# Designing a minibinder against Cas2, substitution by substitution

The target was the bacterial CRISPR-associated endoribonuclease Cas2.

Target sequence: MSYKIMRVAVFFDLPTNTRAERRAATQFRKFLLDDGFDMLQYSVYTRLCPNRDVAEKHMMRVQRNAPDSGSVRLLYLTEHQFANMYVIAGEKTIQERSIPTTQLAFF

Starting minibinder sequence: SDDDDEEEEEEAKRVGKKFKRGMTKTAKDLAKESPEQAELFAEFMLTIVSGLAKNQLNPKIANALKNAAKEVLKEVEAKQ

The predicted pose of the binder on its target:
Amino acid sequence: MSYKIMRVAVFFDLPTNTRAERRAATQFRKFLLDDGFDMLQYSVYTRLCPNRDVAEKHMMRVQRNAPDSGSVRLLYLTEHQFANMYVIAGEKTIQERSIPTTQLAFF
Amino acid sequence: SDDDDEEEEEEAKRVGKKFKRGMTKTAKDLAKESPEQAELFAEFMLTIVSGLAKNQLNPKIANALKNAAKEVLKEVEAKQ
């Protein structure tokens, strides 16, 4: 077993046309937060995991809790692979204008 | 002005190239385990960049990142 830190990524496109669909999407997002995922952006959630076994466990839990409709996609990366994708994007709000922050923390 | 546009265009090209290189490296690593994982990764990155493009980035930078992600996805799919 490797003790390599892993990041699980969940990205999805869920229908919200009916009340039942909206409820299912809300419940799925709540499940992700309760399971320790953080929202990176709308419909994109990630979780840091201490190793591959924990990452696979959480991927299985996501699979079991995914709504019946739409698409839910899962992958995991080592933190090294994640860091290789370093992208400088976005700036802090005007309120933080004295500190140039054009870097985003992903890959 | 035209000078400002050229500077933005050159910066966007530089950022796009750097992003494509990083994305390609990770996709190659993942393809060793599974071509499917490499494809999912490329789709993930395109999703991320497209979301950023809508609300948070200079349009030239956003387009460069989006184009880079699309290129990597095509390259990953072509190896299938």
């Amino acid at each position: 077993m490797s003790y390599k830190i892993m990041r699980v990524a969940v990205f999805f496109d869920l229908p919200t046309n009916t009340r039942a669909e909206r409820r299912a999407a809300t419940q799925f997002r709540k499940f992700l937060l309760d399971d320790g995922f953080d929202m990176l952006q709308y419909s994109v959630y990630t979780r840091l995991c201490p190793n591959r076994d924990v990452a696979e466990k959480h991927m299985m839990r996501v699979q079991r809790n995914a709504p019946d409709s739409g698409s839910v996609r899962l992958l995991y990366l080592t933190e090294h692979q994640f860091a290789n994708m370093y992208v400088i994007a976005g700036e802090k709000t005007i309120q933080e204008r004295s500190i140039p922050t054009t870097q985003l923390a992903f890959f | 002005s035209d000078d400002d546009d050229e500077e933005e265009e050159e910066e966007a090209k530089r950022v796009g190239k750097k992003f494509k290189r990083g994305m390609t490296k990770t996709a190659k690593d993942l393809a060793k385990e599974s071509p499917e994982q490499a494809e999912l990764f490329a789709e993930f990155m395109l999703t991320i960049v497209s979301g950023l493009a809508k609300n948070q980035l200079n349009p030239k930078i956003a387009n460069a990142l989006k184009n880079a992600a699309k290129e990597v996805l095509k390259e990953v799919e072509a190896k299938q």

Nothing here was measured: every structure and every outcome is a computed prediction.

## 1. M23Q

The first variant, M23Q in the binder's first helix, came out behind the starting design in the prediction. Met23 had no consistent contact with the target, yet with glutamine there the binder could not be placed reliably. The contacts do not explain this, though a polar amide may have disturbed the binder's own packing.

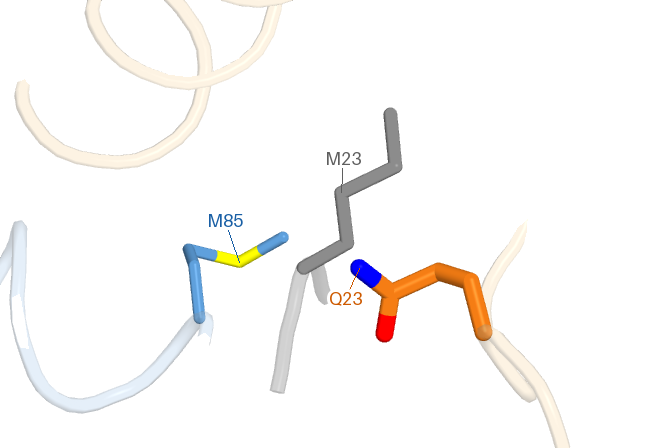
M23Q laid onto the earlier pose, with the old side chain in gray, the new one in orange and the target's Met85 in blue. These views use one predicted model apiece and draw its polar contacts as dashes; the text follows the consensus of the predictions, so the two can differ.

## 2. F19Q

F19Q, one turn earlier in the same helix, was also disfavored by the calculation. Phe19 had no regular partner on the target, but replacing it left the binding mode uncertain. Perhaps the ring supported a hydrophobic face that glutamine could not maintain. The starting design remained the incumbent.

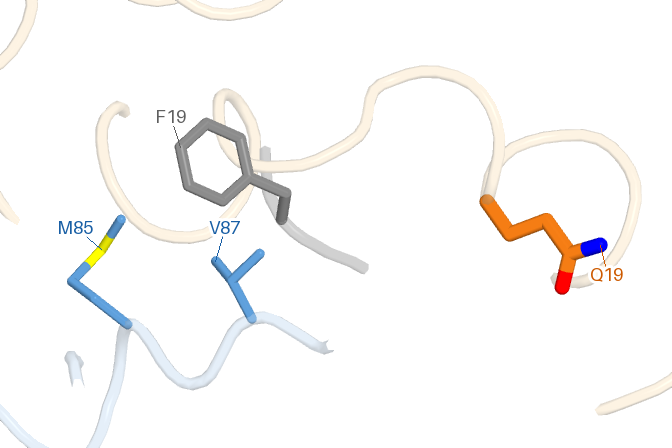
F19Q superimposed on the earlier pose, beside the target's Met85 and Val87.

## 3. V15R

With V15R in the first helix, predicted affinity rose, and the variant became the incumbent. Val15 had made no lasting contact, whereas the longer arginine just reached the target's Ala89 and Gly90. The binder also settled differently: its Phe19 came against target Ala89, while its Thr26 left target Gln81. That repositioning may have mattered more than the arginine's light touch.

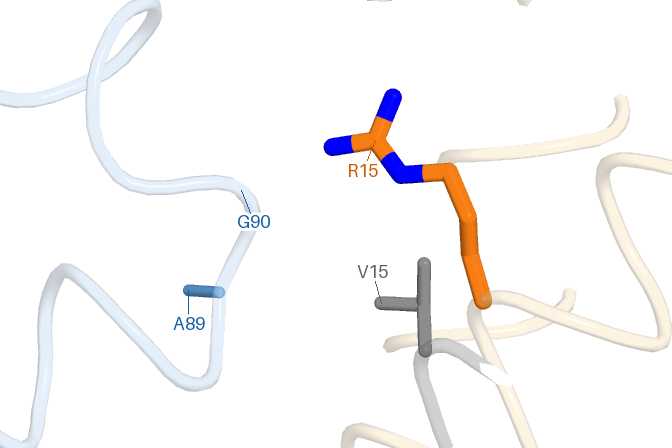
V15R with the target's Ala89 and Gly90.

## 4. L30Q+F44Y

Combining substitutions in the first and second helices, L30Q+F44Y gave a far poorer predicted binder. Leu30 had rested on the target's Leu77, and Phe44 had filled a pocket lined by target Ala9, Phe11, Val44, Leu75, Phe82 and Met85. The variant yielded no trustworthy arrangement of the complex. Both substitutions brought polar groups to greasy surfaces, where burying them is probably costly, but this pairing could not show which did the damage.

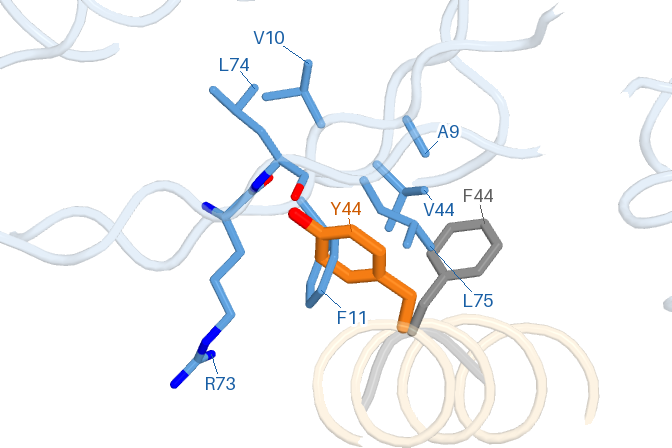
F44Y laid onto the earlier pose, among target residues including Ala9, Phe11, Val44 and Leu75.

## 5. Q37N

The calculation favored Q37N, in the second helix, and it was carried forward. Gln37 had grazed the target's Leu75 and Tyr76; asparagine, one methylene shorter, made no persistent contact. Drawing an amide back from those largely nonpolar residues may have helped, although the contacts offer no clear explanation.

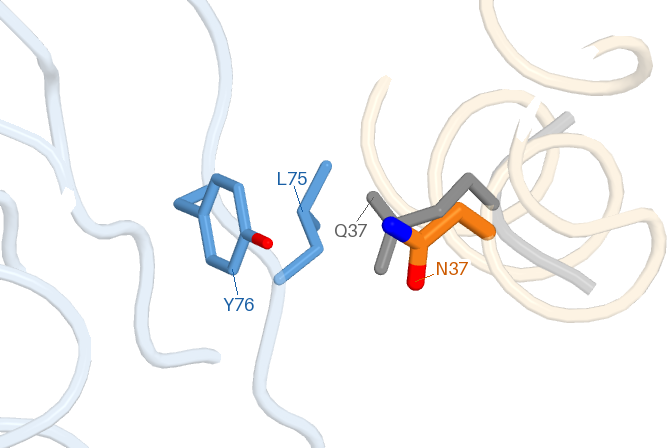
Q37N near the target's Leu75 and Tyr76.

## 6. E43W

The modelled interaction got weaker with E43W in the second helix. Glu43 had lain against the target's Phe11 and Arg73, forming a salt bridge with the arginine. Tryptophan kept only the Phe11 contact. The binder's Phe41 also lost target Leu77, and its Phe44 lost target Phe82, suggesting that the bulky indole both removed a useful charge pair and unsettled its neighbors.

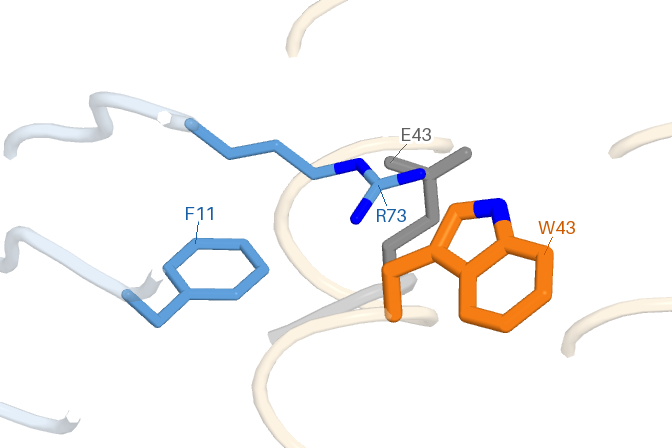
E43W with the target's Phe11 and Arg73.

## 7. F41R+F44L

F41R+F44L changed two aromatic residues of the second helix, and predicted affinity fell sharply. Phe41 had covered the target's Leu75 and Leu77, while Phe44 sat among target Ala9, Phe11, Val44, Leu75 and Phe82. No dependable placement emerged for the variant. A charge facing two leucines and a smaller side chain in the pocket are both plausible liabilities, but their effects were not separated here.

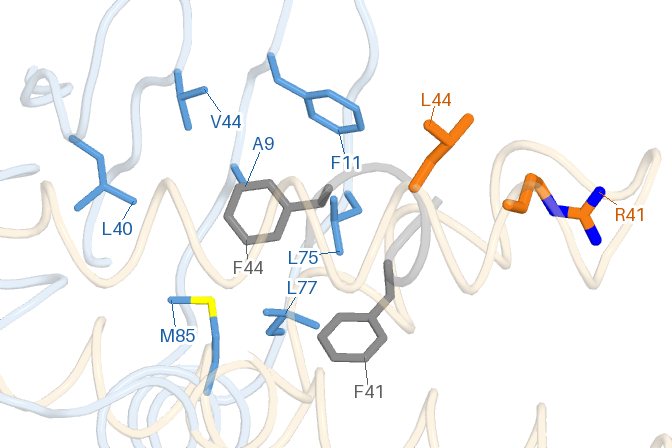
F41R+F44L overlaid on the earlier pose, with target residues including Phe11, Val44, Leu75 and Leu77.

## 8. F41T

The single substitution F41T came out far behind the incumbent in the prediction. Without the ring that had covered the target's Leu75 and Leu77, the model could not settle on how the binder docked. Threonine is short, partly polar and less comfortable in a helix, so it probably could not do the same job. Changing binder position 41 was therefore enough for a large loss, even with Phe44 intact.

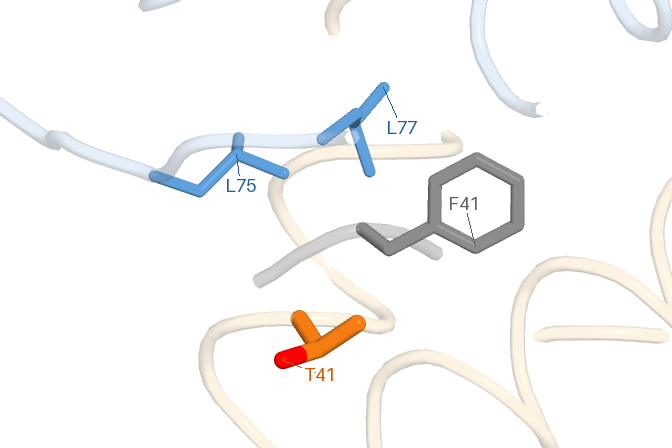
F41T laid onto the earlier pose, next to the target's Leu75 and Leu77.

## 9. T47P

T47P, within the second helix, was strongly disfavored by the calculation. Thr47 had made a backbone hydrogen bond to the target's Gln41, and the proline variant had no well-defined position on the target. Proline lacks the amide hydrogen that a helix relies on, so it likely distorted the segment carrying the binder's Phe41 and Phe44.

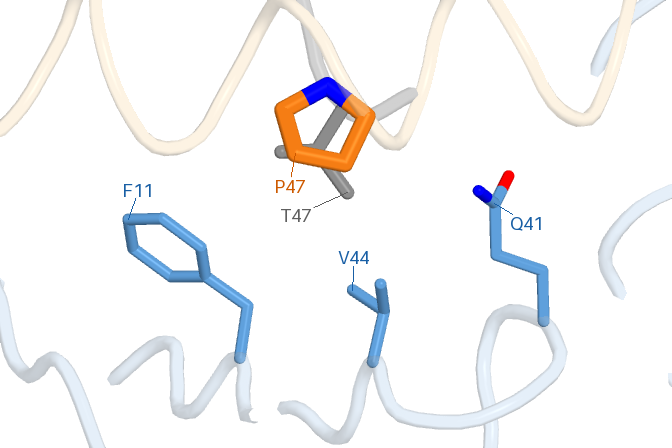
T47P superimposed on the earlier pose, with the target's Phe11, Gln41 and Val44.

## 10. L52M

L52M, farther along the second helix, produced a better predicted binder and a new incumbent. Leucine had contacted the target's Thr93 and Ile94; methionine lay against target Tyr86 and Ala89 instead. Target Glu91 also joined the interface, forming a salt bridge with the binder's Arg14, while the binder's Arg15 leaned on it and hydrogen-bonded to its backbone. The flexible, unbranched methionine may have let this stretch of the target fit more closely.

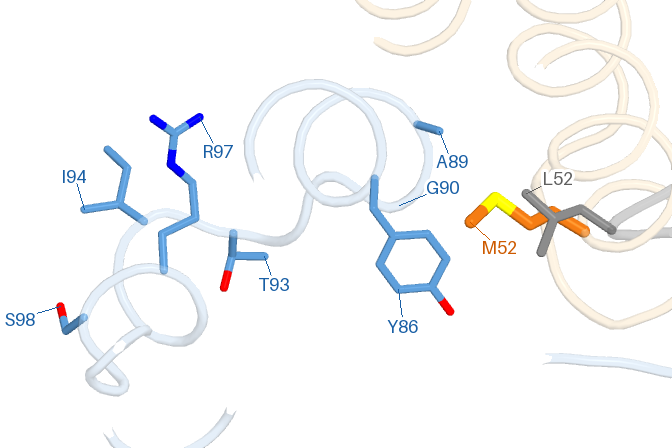
L52M amid target residues including Tyr86, Ala89, Thr93 and Ile94.

## 11. M52Q

Predicted affinity fell when M52Q was applied to that design, so methionine stayed. Glutamine gave up the packing with the target's Tyr86 and Ala89 and only brushed target Gln41, Val87 and Ile94. The binder moved, and its Arg14 and Arg15 lost their hold on target Glu91. In this background, a polar side chain of similar length apparently could not sustain the same arrangement.

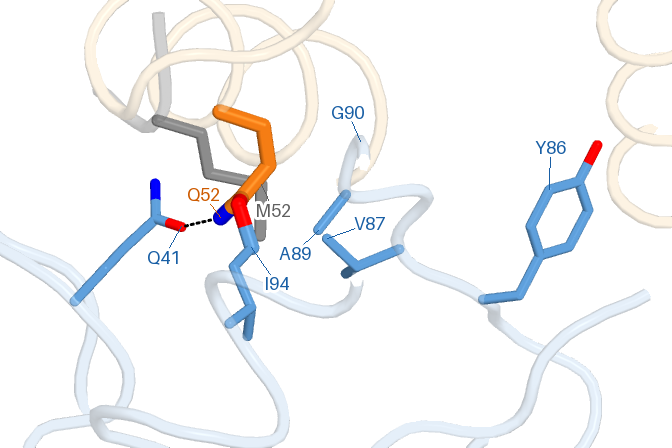
M52Q with target residues including Gln41, Tyr86, Val87, Ala89 and Ile94.

## 12. G22V

Back in the first helix, G22V came out ahead in the prediction and was kept. Glycine had made only glancing contact with the target's Met85, whereas valine nestled against both Met85 and Ile88. The added nonpolar bulk probably filled space beside these hydrophobic target residues. The gain came despite losing the salt bridge between binder Arg14 and target Glu91.

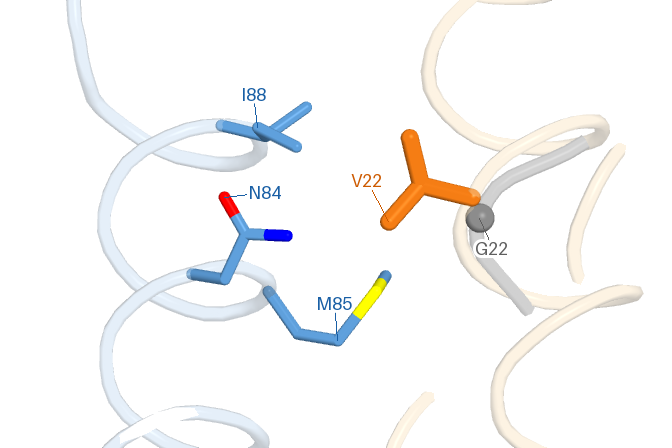
G22V beside the target's Asn84, Met85 and Ile88.

## 13. G51Q

G51Q replaced a glycine in the second helix, and the modelled interaction got weaker. Gly51 had scarcely reached the target's Gln41. The new glutamine pressed against that residue and hydrogen-bonded to it, and the binder's Ile48 gained contact with it too. These additions do not account for the loss, although a new hydrogen bond need not repay the cost of stripping water from two amides.

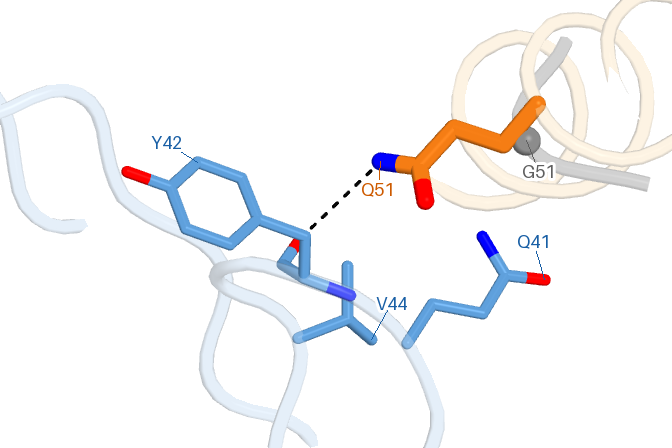
G51Q with the target's Gln41, Tyr42 and Val44.

## 14. L57K+I61V

The calculation favored L57K+I61V, and both substitutions entered the incumbent. In the loop before the binder's third helix, Leu57 had skimmed the target's Ala89; lysine instead lay against target Glu96, a partner of opposite charge, though no salt bridge was seen. Position 61, in the third helix, had no stable target contact with either side chain.

Elsewhere, binder Glu11 met target Thr93, and binder Arg14 regained its salt bridge with target Glu91 while nearing the target's similarly charged Arg97. Neither substitution was tried alone, so the credit belongs to the pair.

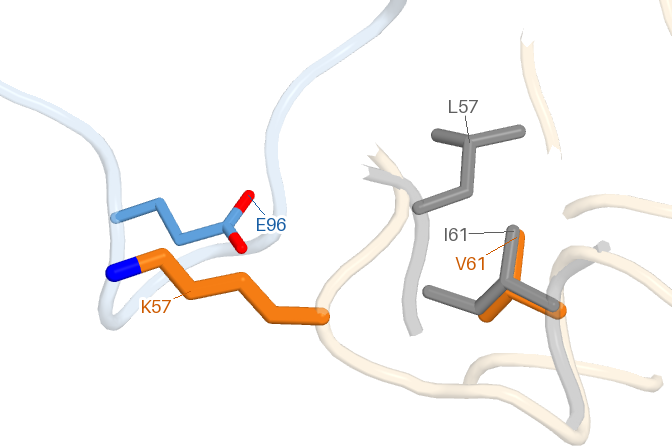
L57K+I61V with the target's Glu96, the old binder laid onto the new pose.

## 15. F19L

F19L, in the first helix, made a poorer predicted binder. By now Phe19 spanned the target's Met85, Ile88 and Ala89, and leucine retained only Ile88. Binder Leu30 picked up target Leu77, but binder Glu11 left target Thr93, and binder Arg14 parted from target Glu91 and Arg97. Together with F19Q, this suggests that the position benefits from a broad ring and that hydrophobicity alone is not enough.

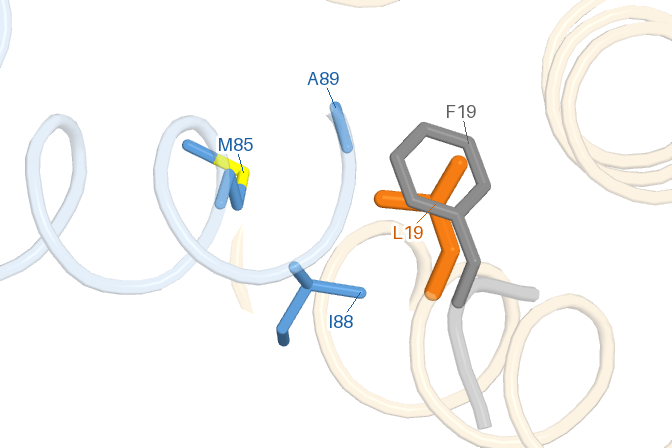
F19L with the target's Met85, Ile88 and Ala89.

## 16. E36Q

Predicted affinity was essentially unchanged by E36Q in the second helix, and the incumbent stood. Neither glutamate nor glutamine consistently engaged the target, so the charge here probably mattered little. The salt bridge from binder Arg14 to target Glu91 disappeared without evident cost.

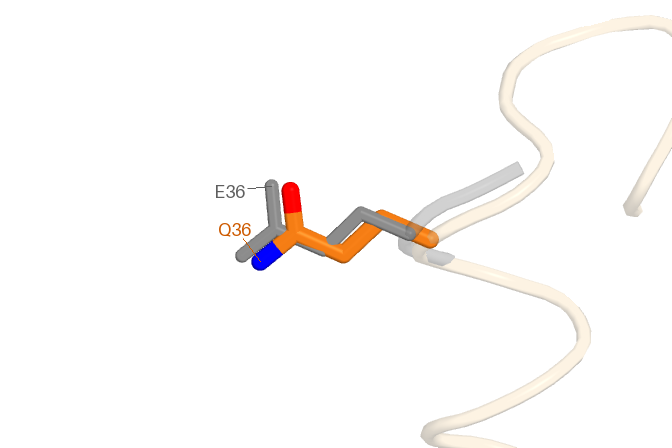
E36Q, with no target residue near enough to be drawn.

## 17. M52Q

Tried again on the current incumbent, M52Q came out about level in the prediction and was not adopted. Methionine had contacted the target's Tyr86, Ala89 and Gly90. This time glutamine hydrogen-bonded to target Gln41, and binder Gln56 bonded to the backbone of target Ala89. Binder Glu11 lost target Thr93 and binder Arg15 lost its bond to the target's Glu91 backbone, while binder Arg14 moved clear of target Arg97.

The new hydrogen bonds and reduced repulsion may have offset the losses. The contrast with variant 11 shows that a substitution's predicted effect can depend on the sequence around it.

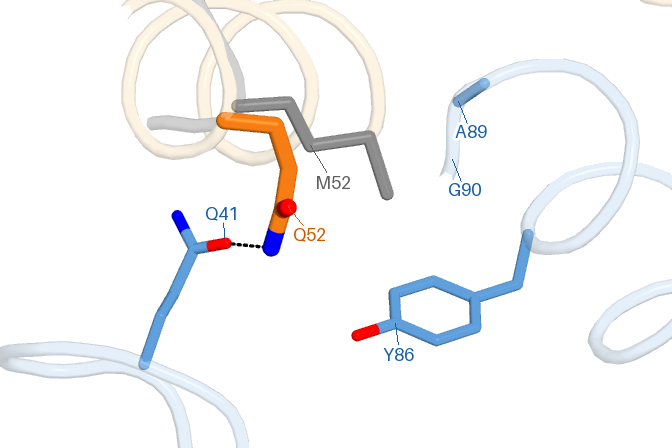
M52Q with the target's Gln41, Tyr86, Ala89 and Gly90.

## 18. N63Q

With N63Q in the third helix, the modelled interaction stayed about as strong, and asparagine was retained. Neither amide had a regular partner on the target. Binder Glu11 separated from target Thr93, and binder Arg14 from target Glu91 and Arg97, suggesting that these contacts added little on balance.

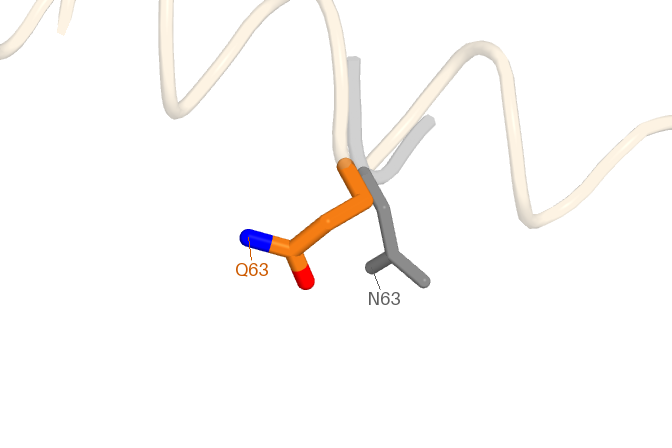
N63Q, with no target residue close enough to appear.

## The final design

The best design was variant 14, which carried V15R+G22V+Q37N+L52M+L57K+I61V. It was a far better predicted binder than the starting design, and its interface was modelled with confidence.

Final sequence: SDDDDEEEEEEAKRRGKKFKRVMTKTAKDLAKESPENAELFAEFMLTIVSGMAKNQKNPKVANALKNAAKEVLKEVEAKQ

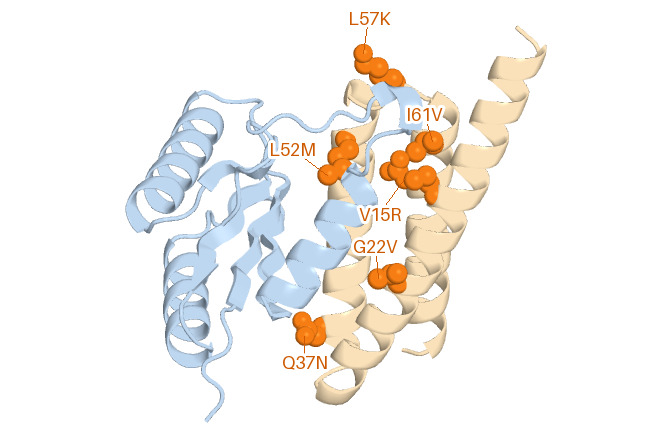
The whole final complex, with the target in pale blue, the binder in pale orange and the side chains that differ from the start as orange spheres.

## What Cas2 wants from a binder

The predictions favor an aromatic anchor on an unbroken second helix. In the final model, binder Phe41 covered the target's Leu75, Leu77 and Met85, and binder Phe44 sat among target Ala9, Phe11, Leu75 and Phe82. Beside them, an acidic residue at binder position 43 suited target Arg73, and binder Thr47 made a backbone hydrogen bond to target Gln41.

They also favor nonpolar coverage of the target from Met85 to Gly90, supplied by the binder's aromatic Phe19, compact Val22 and flexible Met23 and Met52, although glutamine matched Met52 in the final background. Toward the target's acidic Glu91 and Glu96, the favored designs offered long basic side chains: Arg15 and Lys57, the latter tested only together with Val61. Away from the main contacts, the binder did better with asparagine than glutamine at position 37 and tolerated conservative changes at 36 and 63.

The calculations argue most strongly against proline at binder position 47 and against bringing polar or charged groups into the aromatic anchor. They also discourage glutamine at binder positions 19, 23 and 51, leucine at 19 and tryptophan at 43. Individual polar contacts were an unreliable guide: the binder's Arg14 salt bridge could vanish without a predicted penalty, and Gln51 added a hydrogen bond while predicted affinity fell.